# Minibinder variants against a DUF6883 domain-containing protein

Target, a bacterial DUF6883 domain-containing protein: MSLDYIFKPGADHGKNVVFESLGYTADDSATLSEIWQTQAAQKYANGDFTLGKADQYGQRINIEIALPGKGGASRQTSYLQSGWMIQPDGSLKLNTPFSGFTRSRP

Starting binder: SMVARILKSMSYEELKEFARKLMADDPKLAERRISLIDKYGQSEEESKEFLIIVIQIAMSIKYGPEVLYID

Modelled complex:
């Protein structure tokens, strides 16, 4: 899974602005992918998700990702909704790395 | 929190101007962030949500995160 594309201007409806404000750059795409995969696996195993649309392609789920900031933003956390597809073998495939926010800031 | 309530009550245009003032030490960065939010958000409501988050992060960096928890 690669999140390099998030950092291109306009990609994913300009959502790069949130990641950049938290101190992430294109060089951090592997770190972001690891955060998504680790949290999704943990939260899926724990039942900490909501159901999305189910259709001929499978069952979608929504998983909240807690993304801490870096550097000057290191005391900040954003809570991002991510979309996943449950695969036939039971694994998760990332559909949408960021589909919206799940909380207002504290 | 007081900050969250105030920002949510402001219009999108007021929030853009507040962001410009808040980030006045780097006006090119401020305009780049505002432009991305304005141009590529799927709706004004979504753009406003993104802009509020950017403002809160900037306030937290500039004044300390405690400012976001004042009631």
């Amino acid at each position: 899974m690669s999140l390099d594309y998030i950092f291109k201007p306009g990609a994913d409806h300009g959502k790069n602005v949130v990641f950049e404000s938290l101190g992430y750059t294109a060089d951090d795409s592997a770190t972001l992918s690891e955060i998504w995969q680790t949290q999704a696996a943990q939260k899926y195993a724990n039942g900490d998700f909501t159901l999305g649309k189910a259709d001929q392609y499978g069952q979608r789920i929504n998983i909240e990702i807690a993304l801490p900031g870096k550097g000057g933003a290191s005391r900040q956390t954003s809570y991002l909704q991510s979309g996943w597809m449950i695969q036939p073998d039971g694994s998760l495939k990332l559909n949408t790395p960021f589909s919206g926010f799940t909380r207002s800031r504290p | 929190s007081m900050v969250a309530r105030i920002l949510k009550s402001m219009s999108y245009e007021e929030l853009k101007e507040f962001a410009r003032k808040l980030m006045a030490d780097d006006p090119k960065l401020a305009e780049r962030r505002i432009s991305l939010i304005d141009k590529y958000g799927q709706s004004e409501e979504e753009s406003k949500e993104f802009l509020i988050i950017v403002i809160q992060i900037a306030m937290s960096i500039k004044y300390g995160p405690e400012v976001l928890y004042i009631d």

All structures and outcomes described here were predicted computationally and have not been verified by measurement.

## Helices 3 and 4 and their flanks

The first variant was Phe50Tyr/Ser60Leu/Pro65Asp. In the starting binder, Phe50 lay against target Lys15, Ser60 hydrogen-bonded to target Gln76, and Pro65 rested on target Arg75. Together, the mutations compromised the predicted affinity. The variant could not be placed reliably on the target. Leucine cannot make serine's side-chain hydrogen bond, but any of the three changes could have been responsible. The start remained the parent sequence, the best design so far and the basis for the next variant.

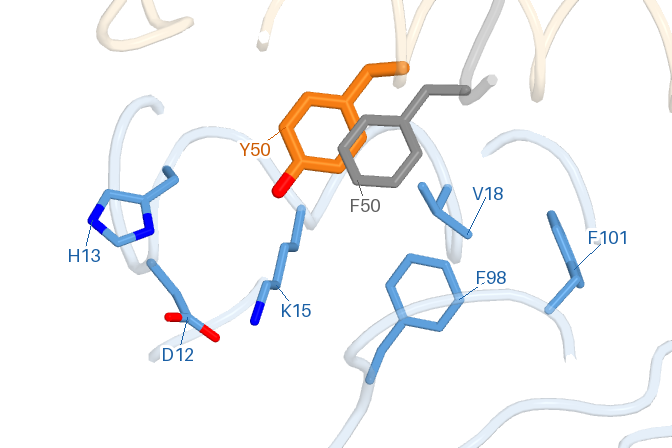
Phe50Tyr is shown with the old side chain in gray, the new one in orange, and target residues including Lys15, Phe98 and Phe101 in blue. Here and below, any dashes link polar atoms that lie close in one sampled model; the description keeps to bonds found in a majority of the models.

Tyr40Gly/Phe50Leu removed two aromatic rings, one on helix 3 against target Pro9 and Gly10, the other on helix 4 against target Lys15. There was reason to expect much stronger binding. Leu50 contacted target Gly14, Val17 and Phe101, while Gly40 skimmed the loop at target Asp12 to Gly14. Binder Arg33 gained contacts with target Glu20 and Ser21, although binder Gln42 let go of target His13. Less bulk probably let the helices settle more snugly, and both mutations entered the parent sequence.

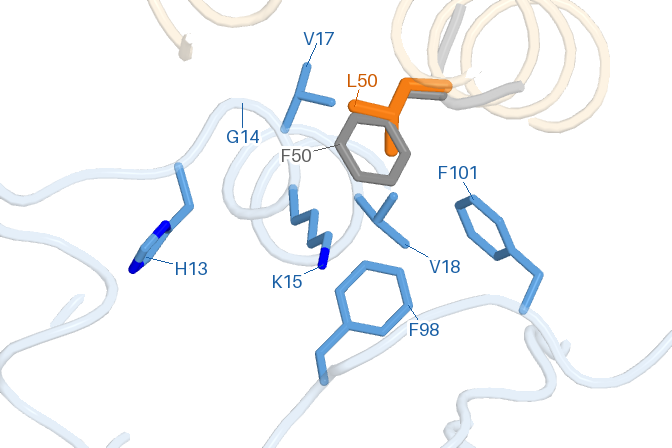
Phe50Leu is shown among target Gly14, Lys15, Val17 and Phe101.

In Ala4Glu/Glu49Ala/Gln56Asp, the original Glu49 had touched target Phe101, while Ala4 and Gln56 had only grazed the target around Pro106. Predicted binding remained comparable, and the parent sequence was kept. Asp56 formed a salt bridge with target Arg105, which Glu4 also touched, but Ala49 had no lasting contact and binder Ile57 and Leu68 lost some packing. The gains and losses may have cancelled.

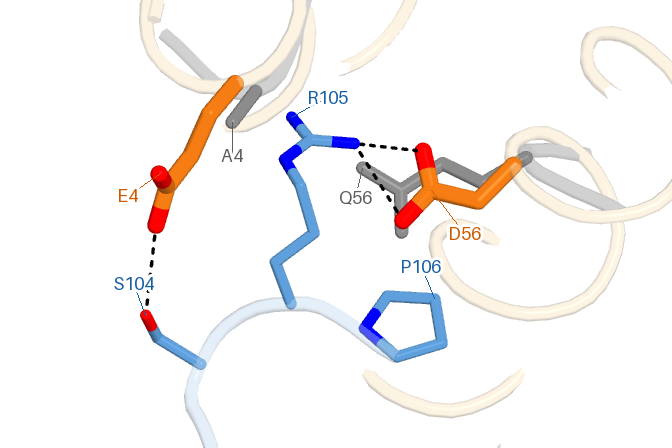
Gln56Asp and Ala4Glu appear beside target Ser104, Arg105 and Pro106.

Arg33Glu reversed the charge of a helix 3 residue that lay on target Val17, formed a salt bridge with target Glu20 and hydrogen-bonded to target Ser21. According to the model, binding decreased. Glu33 still bonded to Ser21 but brought a negative charge close to Glu20, so repulsion was the likely cause. The parent sequence kept its arginine.

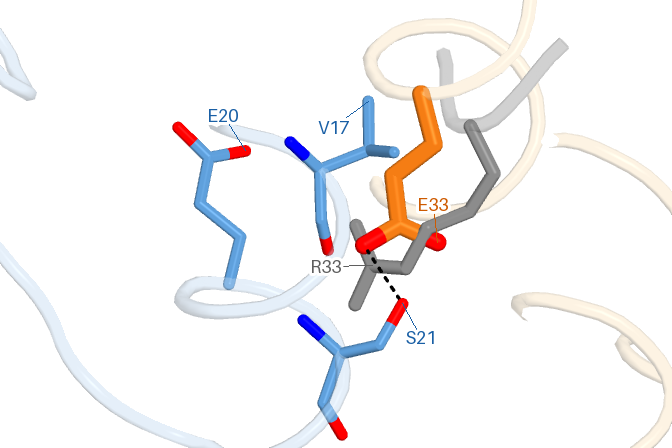
Arg33Glu is shown facing target Val17, Glu20 and Ser21.

Ile53Met changed a helix 4 residue seated against target Val18, Phe101 and Arg105. The computed change in binding was an increase. Met53 touched target Phe101, Arg105 and Pro106. Binder Gln56 and Ile57 also reached Pro106, and Gln56 hydrogen-bonded to the backbone of target Ser104. The longer, unbranched side chain seemed to accommodate the target's C-terminal tail better, and it was carried forward.

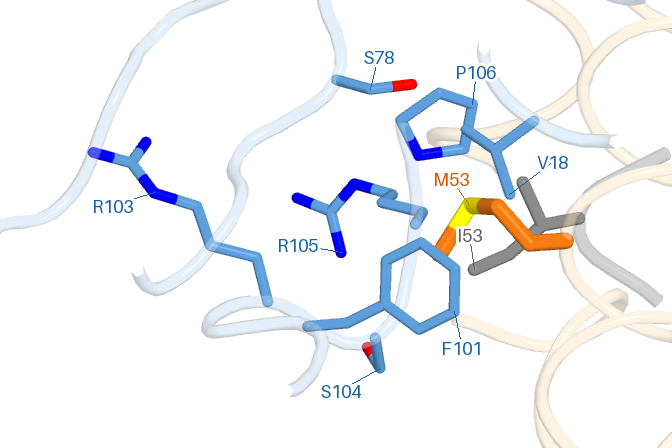
Ile53Met is shown with target Val18, Phe101, Arg105 and Pro106.

## The target's Lys15–Leu22 helix and the interface rim

Val54Gln/Ser60His/Leu68Gln altered residues that touched target Val17, Gln76 and Pro106, respectively. The prediction was a much worse binder, and the variant was dropped. No dependable bound arrangement emerged. Making two nonpolar contacts polar and enlarging a small hydrogen-bonding residue were all plausible costs, but they could not be separated.

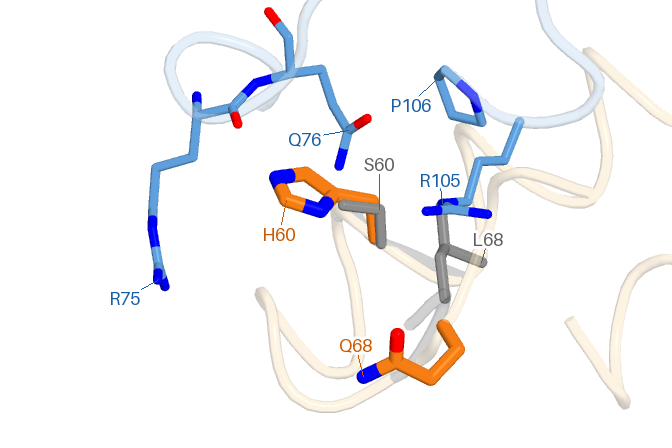
Ser60His and Leu68Gln are overlaid on the parent's pose near target Arg75, Gln76, Arg105 and Pro106.

Glu17Ala/Ile34Leu/Gln42Tyr involved little of the interface: binder Glu17 and Ile34 had no persistent target contact, and Gln42, in the loop after helix 3, brushed target Gly14. Once introduced, these mutations severely compromised the modelled affinity and were not kept. The binder's position became uncertain, and the old contacts did not explain so large a loss.

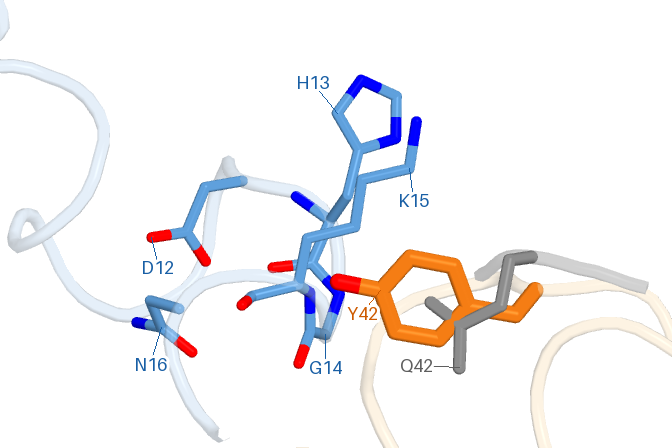
Gln42Tyr is overlaid on the parent's pose beside target Asp12 through Asn16.

Ala4Glu was next tried alone, at a helix 1 position just within reach of target Ser104. Binding was expected to be neither stronger nor weaker. Glu4 hydrogen-bonded to Ser104, and the backbone of binder Leu68 bonded to target Arg105. Such peripheral bonds may do little more than replace bonds to water. The parent sequence retained alanine.

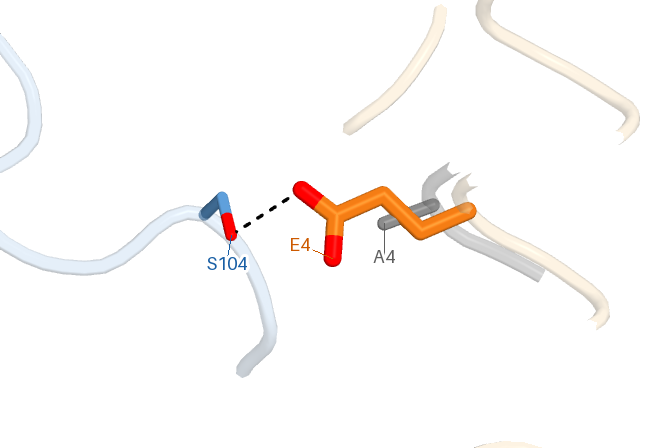
Ala4Glu is shown next to target Ser104.

Arg33Phe/Met53Leu replaced the arginine bonded to target Glu20 and Ser21 and the methionine lying on target Phe101, Arg105 and Pro106. Predicted binding deteriorated sharply, and the pair was discarded. The model found no convincing complex. Phenylalanine can supply neither arginine's charge nor its hydrogen bonds, though the shorter, branched leucine may also have contributed.

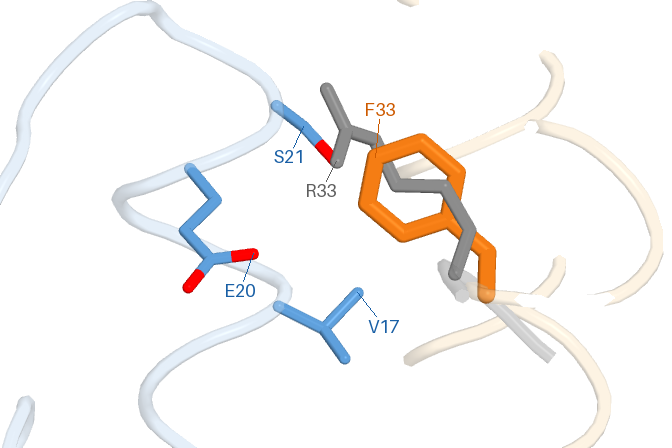
Arg33Phe appears with target Val17, Glu20 and Ser21.

Before Ile37Phe/Glu49Lys/Ile61Val, binder Ile37 sat on target Val17, Glu49 grazed target Phe101, and Ile61 met the loop at target Gly72 and Ala73. According to the model, the mutations greatly decreased binding, so none was retained. Without a reliable placement, crowding by the new ring, the charge reversal and valine's shorter reach all remained possible causes.

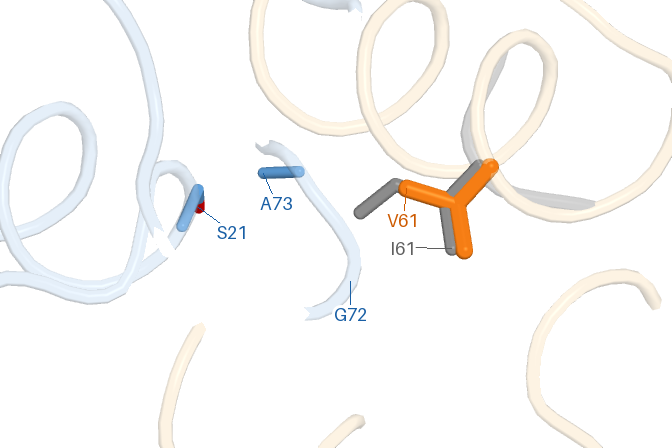
Ile61Val is overlaid on the parent's pose near target Ser21, Gly72 and Ala73.

Ser1Asp changed the binder's first residue, which had only marginal contact with target Arg105. Essentially no change in binding was computed, and the parent sequence stood. Asp1 made a salt bridge with Arg105 and a hydrogen bond to target Ser104. Pairing two chain ends that were probably mobile and exposed appeared to offer little net benefit.

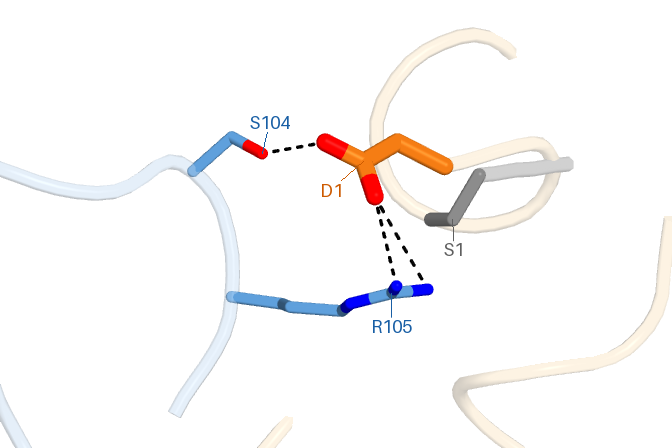
Ser1Asp is shown beside target Ser104 and Arg105.

Met2Leu/Arg33Leu/Gln42Tyr changed a residue with no stable target contact, the partner of target Glu20 and Ser21, and the loop residue near target Gly14. The result was a much poorer predicted binder, which was set aside. Leu33 still covered target Val17, Glu20 and Ser21, but without polar bonds. Tyr42 bonded to the Gly14 backbone, while binder Leu50 lost target Phe101 and binder Met53 lost the tail. Nonpolar contact seemed a poor substitute for Arg33's bonds, although Tyr42 had also appeared in an earlier large loss.

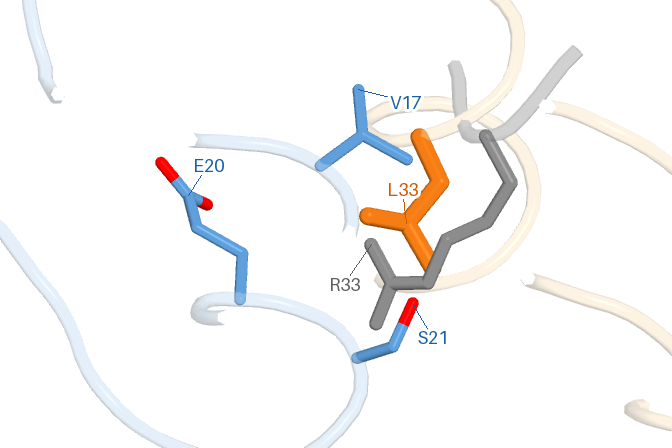
Arg33Leu is shown against target Val17, Glu20 and Ser21.

## The target's Gly14 loop and neighbouring nonpolar surface

Leu50Glu put a carboxylate where leucine had nestled among target Gly14, Val17, Phe98 and Phe101. This mutation badly compromised the predicted affinity and was rejected. No trustworthy pose was obtained, probably because burying a charge among nonpolar side chains strips it of water without providing a partner.

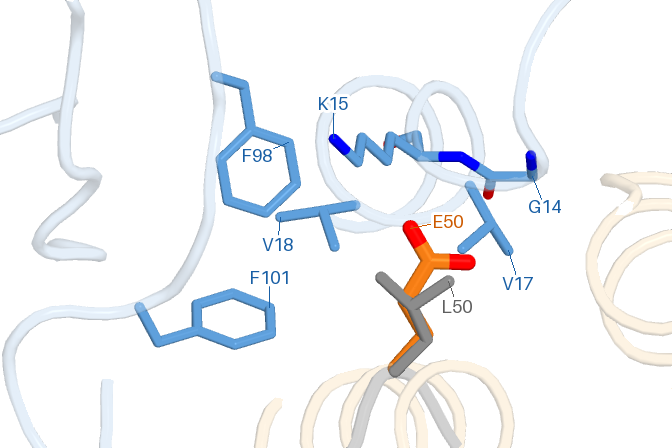
Leu50Glu is overlaid on the parent's pose among target Gly14, Val17, Phe98 and Phe101.

Lys8Gly/Ile61Leu/Leu68Ile affected a lysine that skimmed target Ser104, an isoleucine on target Gly72 and Ala73, and a leucine on target Pro106. There was reason to expect far weaker binding, and the parent sequence stayed. Leu61 met target Ala73 and Gln76, Ile68 scarcely reached target Arg105, and Gly8 had no lasting contact. More centrally, binder Leu50 lost target Val17 and Phe101. Glycine may have loosened helix 1, or the altered branching may have disturbed the fit.

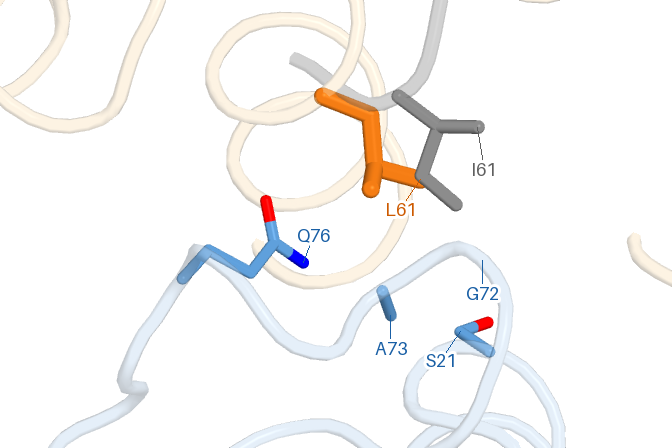
Ile61Leu appears with target Ser21, Gly72, Ala73 and Gln76.

Gln42His/Gln56His replaced one glutamine that brushed target Gly14 and another that bonded to the target Ser104 backbone while touching Arg105 and Pro106 beside it. Modelled binding deteriorated, so neither histidine was kept. His42 gained a bond to the target His13 backbone, but His56 lost the Ser104 bond, and binder Leu50 left target Gly14 and Val17. The losses apparently outweighed the new loop contact.

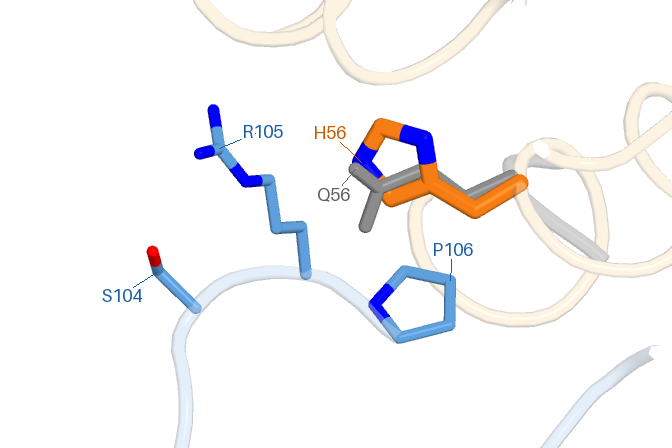
Gln56His is shown alongside target Ser104, Arg105 and Pro106.

Leu50Pro changed the helix 4 leucine that contacted target Gly14, Val17, Phe98 and Phe101. The model indicated a large decrease in binding, and the mutation was dropped. Pro50 hardly reached target His13 and Val18, and binder Arg33 lost hydrogen bonds to target Glu20 and Ser21. Proline lacks a backbone amide hydrogen and probably distorted the helix, spreading the effect beyond its own site.

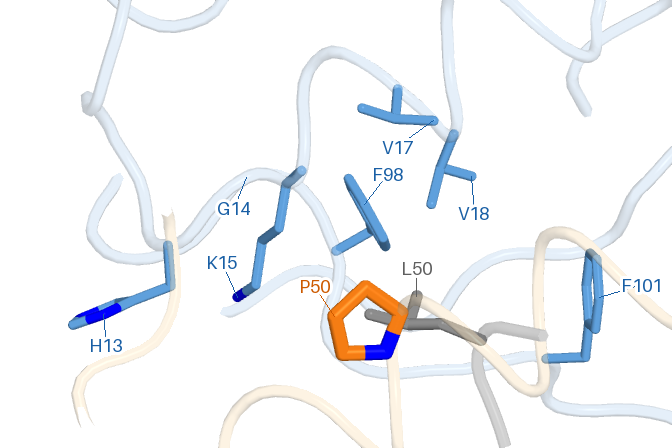
Leu50Pro is shown near target His13, Val17, Val18 and Phe101.

Leu36Lys/Gln42Leu/Leu50Thr changed a helix 3 leucine on target Val17, the glutamine grazing target Gly14, and the leucine between target Val17, Phe98 and Phe101. The predicted change in binding was an increase, and this variant became the parent sequence. Lys36 kept the Val17 contact while adding a hydrogen bond to target Asn16 and a salt bridge with target Glu20, as suits a long carbon chain with a charged tip. Leu42 lay on target Gly14 and Lys15, and binder Gly40 bonded backbone to backbone with Gly14. Thr50 made only light contact, and binder Met53 exchanged the tail for target Val18. Gains along the target's helix and loop likely outweighed the lost packing.

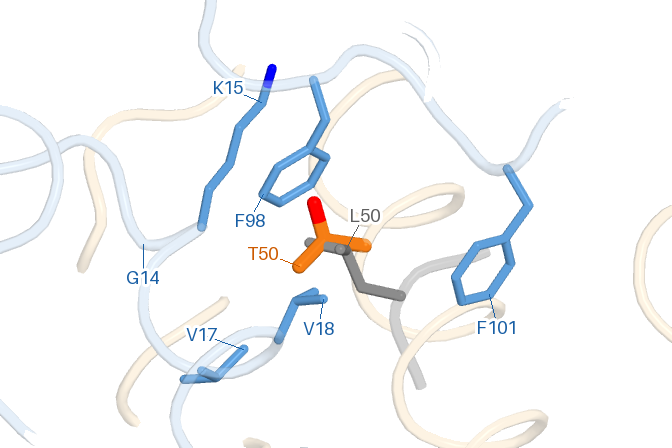
Leu50Thr is shown among target Gly14, Lys15, Val17 and Val18.

Leu42Gln/Thr50Leu/Met53Ile restored earlier residues while keeping Lys36. Leu42 had covered target Gly14 and Lys15, Thr50 had sat loosely nearby, and Met53 had contacted target Val18, Phe98, Gly100 and Phe101. The prediction was a far worse binder, which was not adopted. The binder shifted, Gln42 only skimmed Gly14, and the Gly40 backbone bond disappeared, although Leu50 and Ile53 both reached Phe101. Lys36 alone therefore seemed insufficient to sustain the parent's fit.

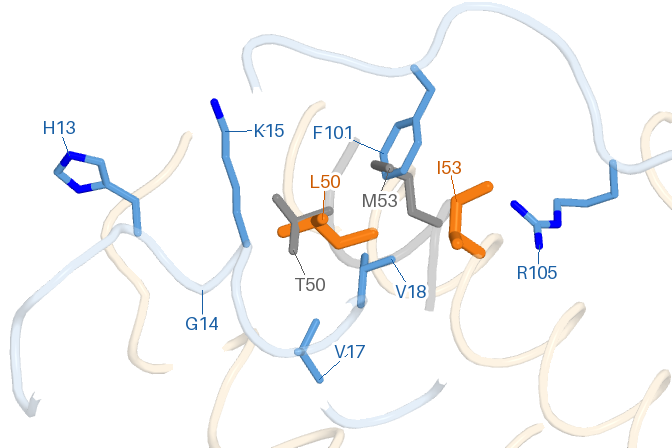
Met53Ile and Thr50Leu appear with target Lys15, Val18, Phe101 and Arg105.

Lys36Leu/Leu42Gln kept Thr50 but removed the lysine bonded to target Asn16 and Glu20 and the leucine on target Gly14 and Lys15. The predicted affinity was compromised, and the parent sequence was unchanged. Leu36 made only glancing contacts, while Gln42 and the Gly40 backbone bonded to target His13 and the bond to Gly14 was lost. This suggested that Lys36 and Leu42, singly or together, helped seat the binder on this loop.

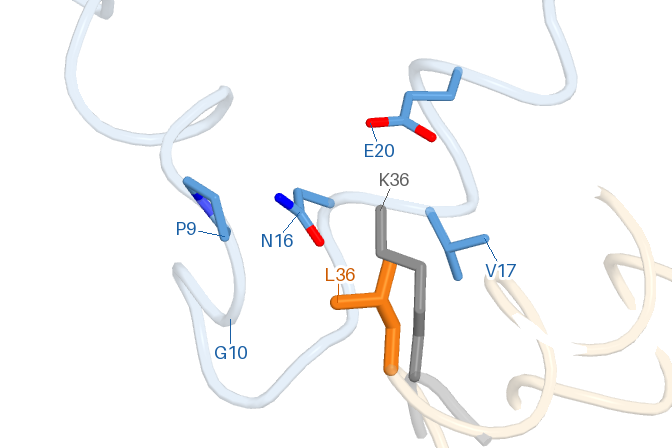
Lys36Leu is shown with target Asn16, Val17 and Glu20.

## The whole interface

The best design was Leu36Lys/Tyr40Gly/Gln42Leu/Phe50Thr/Ile53Met. It had a confidently modelled interface and was predicted to bind far better than the start.

Its sequence: SMVARILKSMSYEELKEFARKLMADDPKLAERRISKIDKGGLSEEESKETLIMVIQIAMSIKYGPEVLYID

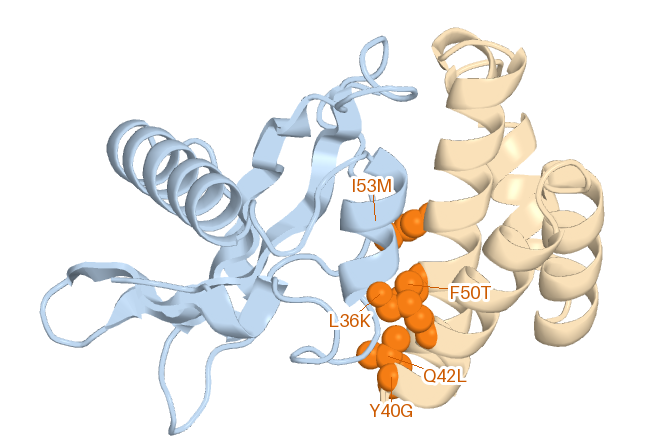
The final complex is shown with the target in pale blue, the binder in pale orange, and side chains that differ from the start as orange spheres.

The predictions favored a nonpolar core with well-placed polar contacts around it. Binder Ile37 and Val54 covered target Val17, Ile57 met target Ser21, Leu22 and Phe101, and Ile61 touched target Ala73. Flexible methionine at binder position 53, the only mutation to help on its own, lay against target Val18, Phe98 and Phe101. At the edge, the small Ser60 hydrogen-bonded to target Gln76.

Near target Glu20, the model preferred long, positive side chains. Lys36 made the final salt bridge, and every variant replacing Arg33 fared worse, although that arginine was not among the final design's main contacts. Opposite target Gly14, the favored combination was glycine at 40, leucine at 42 and a modest, uncharged residue at 50, with threonine serving in the company of Lys36 and Leu42.

The predictions argued against negative charge at binder positions 33 and 50 and against proline at 50. Less certainly, because other mutations accompanied them, they disfavored aromatic rings at 37, 40, 42 and 50 and larger residues at 60. Extra acidic contacts with the target's C-terminal tail brought no clear predicted gain.